Designing a minibinder for a DUF4468 domain-containing protein

Target, a DUF4468 domain-containing protein from Bacteroidota: MRIKLTILAVMLFTTVMAQKQINLTPEIKATLPKGLNAFDDKENKESINKMLSHGILPEAYRLSVIDFAYKKDNIIVRFFVGKSEWPADYMEEKTPKYNKLDTRHIKNNSYLILDYRTKTKAYYKIEVNDVKRKNVVTIEIEYNVFVNEEKKKAQNLMNELLESLKFK

Starting binder, 87 residues: LNLLGLNVEEIDKVLEQIADFIDITPDGEEYKKVAKVYIKVLKVLEPLLKSYIKKYSKSKDPKDIKKYKEYVRQLEMAKNMRIYYEQ

The site on the target includes helical residues K50, S53, H54, N148 and E150, strand residues K121 and N144, and loop residues N74, T118, K119, T120, F146 and V147. The binder's helix 1 lies along target K50, H54 and the stretch from T118 to K121. Its helix 3 faces target N74 and the region from N144 to E150, and both helices touch target F146.

Nothing here was tested at the bench: all structures and effects on binding are computed. Each design adds mutations to the best binder so far, called the incumbent, and is compared with it.

Design 1. What happens with I24→N and R73→Y together? I24, in helix 1, rests against target H54. R73, in helix 3, hydrogen bonds to target N74, lies against V147 and forms a salt bridge with E150.

Result: Predicted binding is stronger, and this design becomes the incumbent, with both mutations carried forward. N24 only grazes target H54. Y73 gives up the salt bridge but lies against target N74, N144, V147 and E150, and hydrogen bonds to N144. A broad ring with a polar tip may suit this mostly polar patch, though the gain cannot be assigned to either mutation alone.

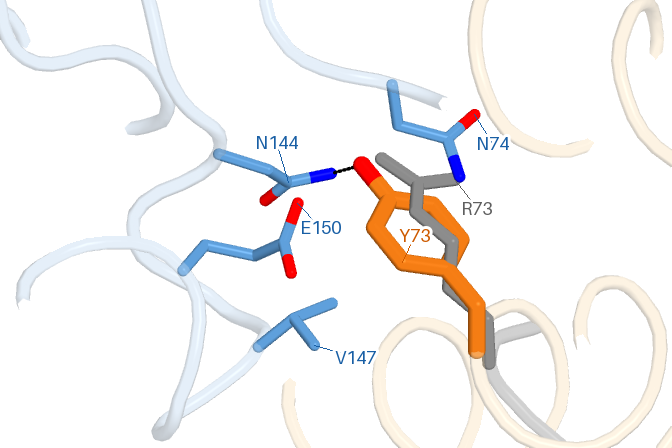
R73→Y beside target N74, N144, V147 and E150, with the old side chain gray, the new one orange and the target's residues blue. Dashes in these pictures mark polar contacts in a single prediction; only those that persist from model to model count as bonds in the text.

Design 2. How does the binder fare with K13→W and Y73→H? K13, in helix 1, sits near the like charge of target K42. Y73 covers the target patch around N144.

Result: The design comes out far behind in the prediction. No reliable bound arrangement emerges, so there are no new contacts to read. Any relief of charge repulsion may be outweighed by tryptophan's bulk or histidine's shorter reach.

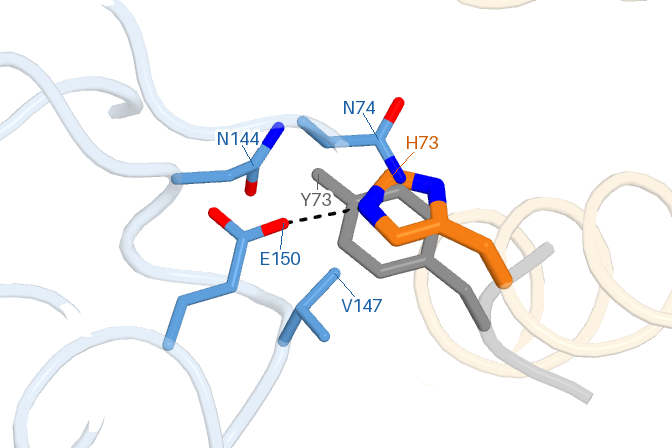
Y73→H with target N74, N144, V147 and E150.

Design 3. What do A19→S and E76→Y do? A19, in helix 1, touches target T120. E76, in helix 3, lies against target V147 and N148, hydrogen bonding to both the side chain and backbone of N148.

Result: Predicted binding is much weaker. S19 gains a hydrogen bond to target T120, but Y76 only brushes F146 and V147, and the bonds to N148 are gone. Binder Y73 also loses its hold on target N144. A loosened helix 3 is a plausible cause, although serine may contribute.

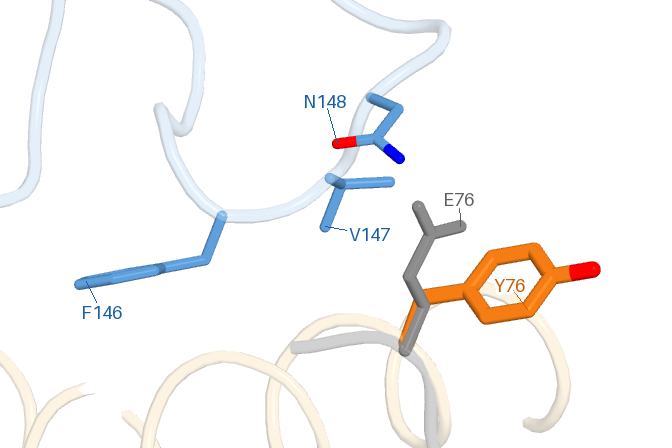
E76→Y with target F146, V147 and N148.

Design 4. What follows from A19→R with Y73→M? The small A19 meets target T120, while Y73 offers its ring and hydroxyl to the target's N144 patch.

Result: This pair falls far behind in the prediction, with no trustworthy placement on the target. Arginine could crowd T120 or be repelled by the flanking K119 and K121, and methionine lacks tyrosine's hydroxyl. Either might be responsible.

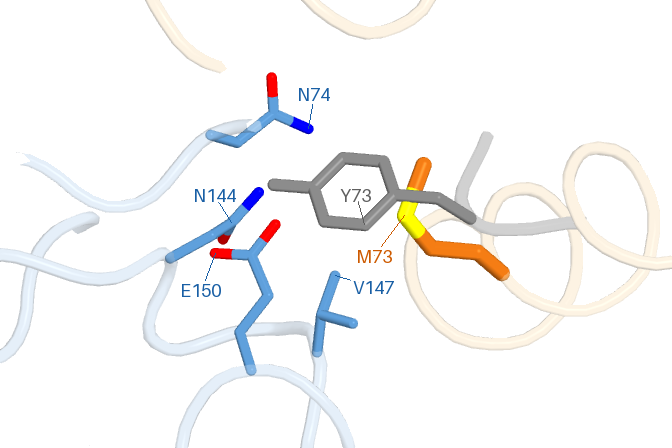
Y73→M with target N74, N144, V147 and E150.

Design 5. How do A19→T and I22→V compare with the incumbent? Both sit in helix 1, where A19 touches target T120 and I22 reaches target K119, T120 and F146.

Result: Predicted binding is far weaker. T19 still meets target T120, and V22 keeps K119 and T120 but no longer reaches F146. Binder E16 loses its salt bridge to target K121, while binder D27 gains one to target K119. The shorter valine may cost useful hydrophobic contact, and threonine is less suited to a helix than alanine.

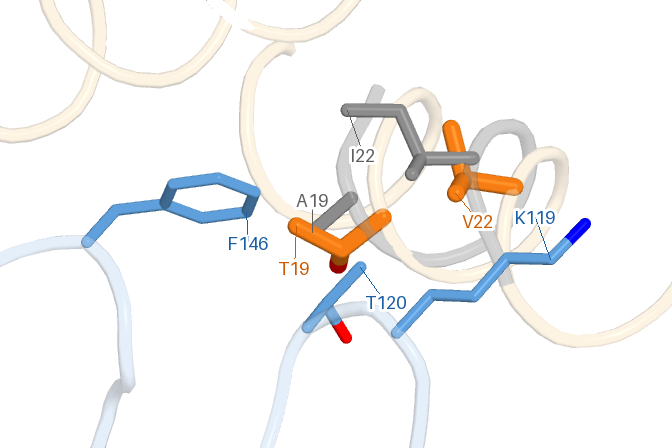
I22→V and A19→T with target K119, T120 and F146.

Design 6. What is the effect of E16→H and E76→L? E16, in helix 1, forms a salt bridge with target K121. E76 touches target V147 and hydrogen bonds to N148.

Result: The prediction puts this design well behind. H16 makes no lasting contact, and L76 keeps only target V147. Binder D20 picks up a salt bridge to target K121, evidently without making up the loss. Removing polar anchors from both helices probably explains the drop.

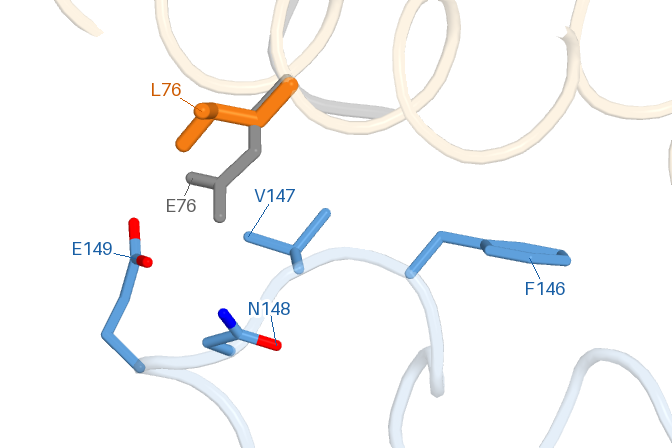
E76→L with target F146, V147, N148 and E149.

Design 7. What happens when Y73→Q is paired with M81→F? Both are in helix 3, with Y73 bonded to target N144 and M81 resting on target F146.

Result: Predicted binding is much weaker, and the model cannot settle on a bound position. Glutamine lacks tyrosine's flat surface, and a rigid phenylalanine may fit less easily than methionine, but no contacts are available to decide between these ideas.

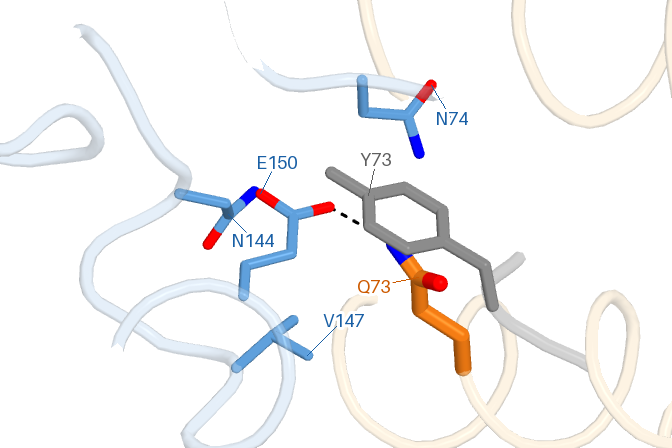
Y73→Q with target N74, N144, V147 and E150.

Design 8. What does D20→I do on its own? D20, in helix 1, forms a salt bridge with target K50.

Result: It comes out ahead in the prediction and becomes the incumbent, keeping N24 and Y73. I20 nestles against target S53 and H54. Binder E16 and D23 both gain hydrogen bonds to H54, and D23 now lies against it too. The likely lesson is that an exposed salt bridge can be worth less than a hydrophobic side chain that helps seat its neighbours.

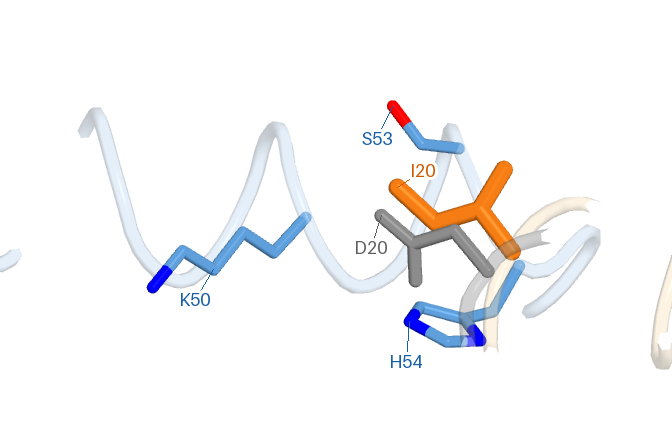
D20→I with target K50, S53 and H54.

Design 9. How do D23→N and M81→V fare? D23, in helix 1, hydrogen bonds to target H54, T118 and T120, and to the backbone of K119 and T120. M81 touches target F146.

Result: Predicted binding weakens sharply. N23 keeps part of the network but loses target T118 and the T120 backbone, and binder E16 loses its salt bridge to target K121. V81 still touches target F146. Aspartate accepts hydrogen bonds through both oxygens, which may suit this loop better than an amide does, though the valine could share the blame.

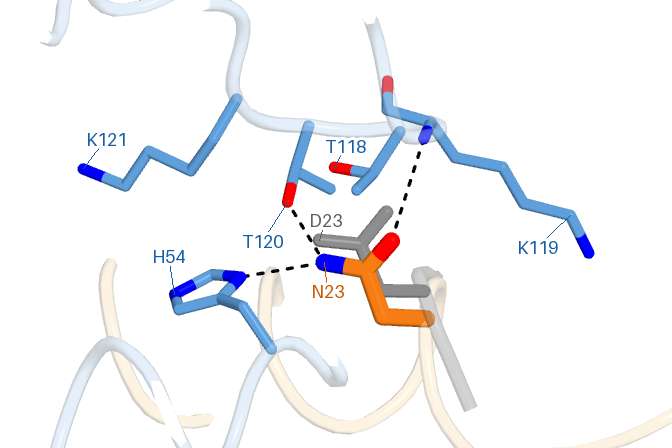
D23→N with target H54, T118, K119, T120 and K121.

Design 10. What comes of N80→Y alone? N80, in helix 3, lies against target F146 and hydrogen bonds to its backbone.

Result: The design lands far behind in the prediction. Y80 touches target F146 without the backbone bond. Binder M77 gains contact with F146, but Y84 loses it, E76 loses a hydrogen bond to target N148, and E16 loses its salt bridge to target K121. The large ring probably shifts the binder enough to disturb both helices.

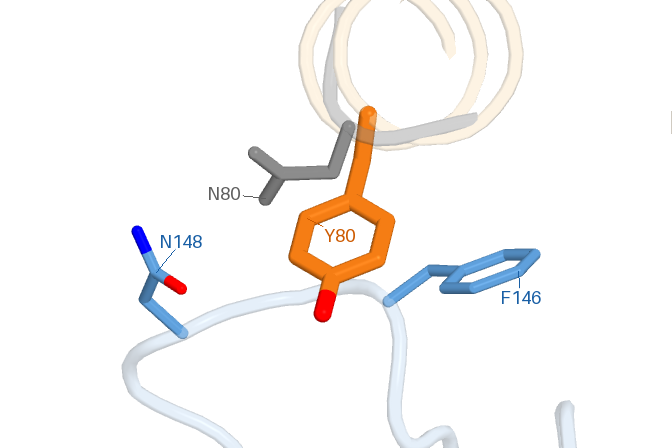
N80→Y with target F146 and N148.

Design 11. What about V41→I? V41 lies in helix 2 and has no regular contact with the target.

Result: Predicted binding is about the same, and the incumbent stays. I41 also makes no lasting contact, as fits a conservative change away from the interface.

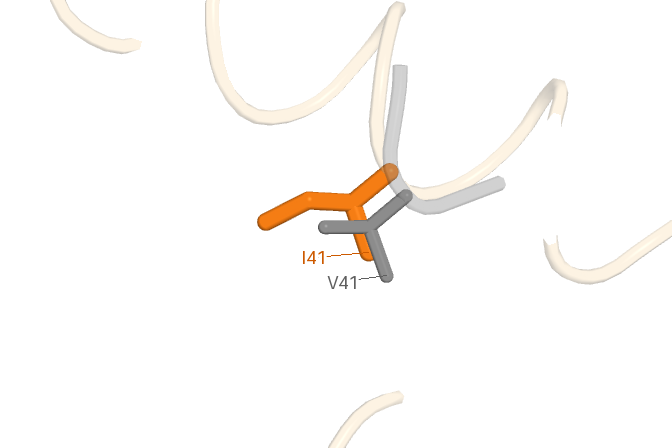
V41→I, with no target residue near enough to be drawn.

Design 12. What do A19→K and I20→N do together? In helix 1, A19 touches target T120 and I20 rests on target S53 and H54.

Result: The pair comes out far behind, with no dependable bound arrangement predicted. Lysine brings length and positive charge near the target's own lysines, while asparagine removes the hydrophobic surface next to H54. Both are plausible causes.

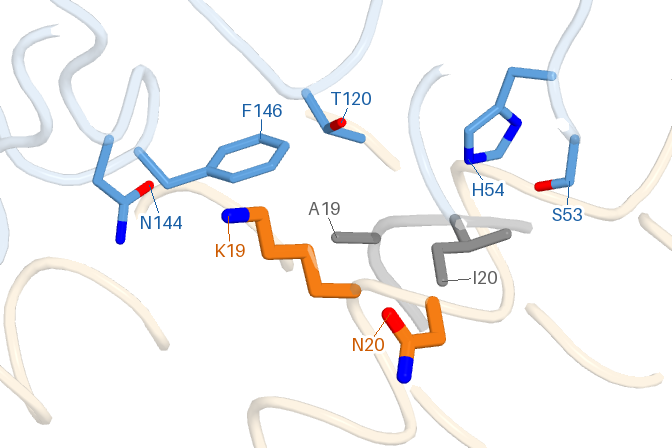
A19→K and I20→N with target S53, H54, T120, N144 and F146.

Design 13. How does the binder respond to E76→H and N80→G? These helix 3 residues hydrogen bond to target N148 and the F146 backbone, respectively.

Result: Predicted binding is weaker. H76 keeps target V147 and bonds to E149 in place of N148. G80 hardly reaches target F146, and binder Y73 lets go of target N144. The new bond may partly offset these losses, which could explain a milder setback than in the other designs that replace E76.

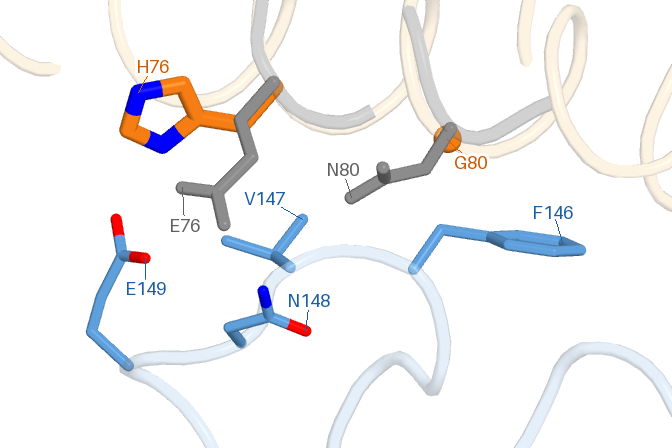
E76→H and N80→G with target F146, V147, N148 and E149.

Design 14. What does E16→L do alone? In the incumbent, E16 lies against target K50, hydrogen bonds to H54 and forms a salt bridge with K121.

Result: The design trails far behind in the prediction. L16 keeps only the contact with target K50, and binder I20 slips away from target S53. Leucine can offer neither the charge nor the hydrogen bond, so the carboxylate appears to matter here. Trading an acid for a hydrophobic residue helps at position 20 but hurts just one helical turn away.

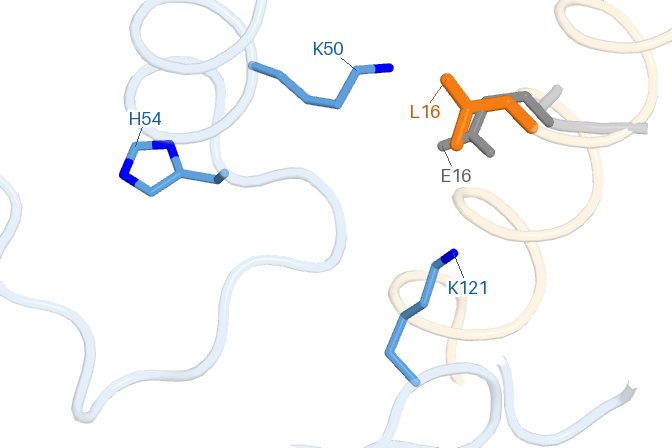
E16→L with target K50, H54 and K121.

Design 15. What is the effect of D27→P? D27, in the loop after helix 1, has no stable target contact in the incumbent.

Result: The prediction is essentially level, so the incumbent stands. P27 makes no lasting contact either, and the loop seems to tolerate proline's rigidity.

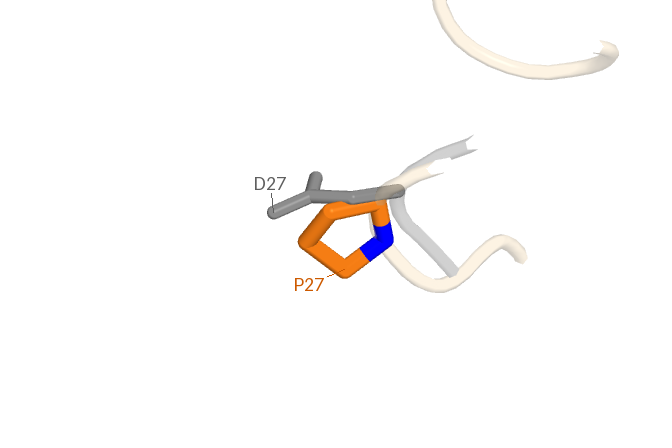
D27→P, with no target residue close enough to be shown.

The best binder overall is design 8, which carries D20→I, I24→N and R73→Y. Its predicted binding is stronger than the starting binder's, and its interface is modelled with confidence.

Final sequence: LNLLGLNVEEIDKVLEQIAIFIDNTPDGEEYKKVAKVYIKVLKVLEPLLKSYIKKYSKSKDPKDIKKYKEYVYQLEMAKNMRIYYEQ

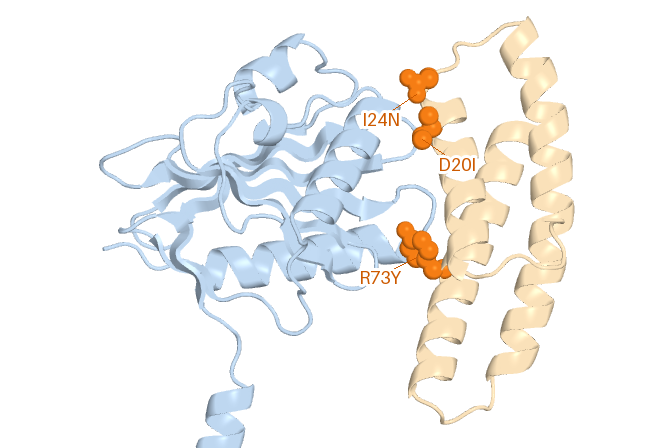
The whole final complex, with the target pale blue, the binder pale orange and the side chains that differ from the start as orange spheres.

On the binder's helix 1, the predictions favor an acid at 16 for target K121 and H54, and a hydrophobic side chain at 20 against target S53 and H54. Single mutations support both. Paired mutations suggest keeping a small alanine at 19 against target T120, isoleucine at 22 to reach F146, and aspartate at 23 for the loop from T118 to T120. N24 bonds to the target's S53 backbone in the final model, but its own contribution is untested.

On helix 3, the predictions favor a compact asparagine at 80 that bonds to the target's F146 backbone, with binder M81 and Y84 resting on that same residue. Tyrosine at 73 for the target's N144 patch and glutamate at 76 for N148 also look preferable, though neither position is ever changed alone. The predictions argue against a bulky ring at 80, removing the charge at 16 and, less certainly, long basic side chains at 19. The mutations at 27 and 41, which lack steady target contacts, make little predicted difference.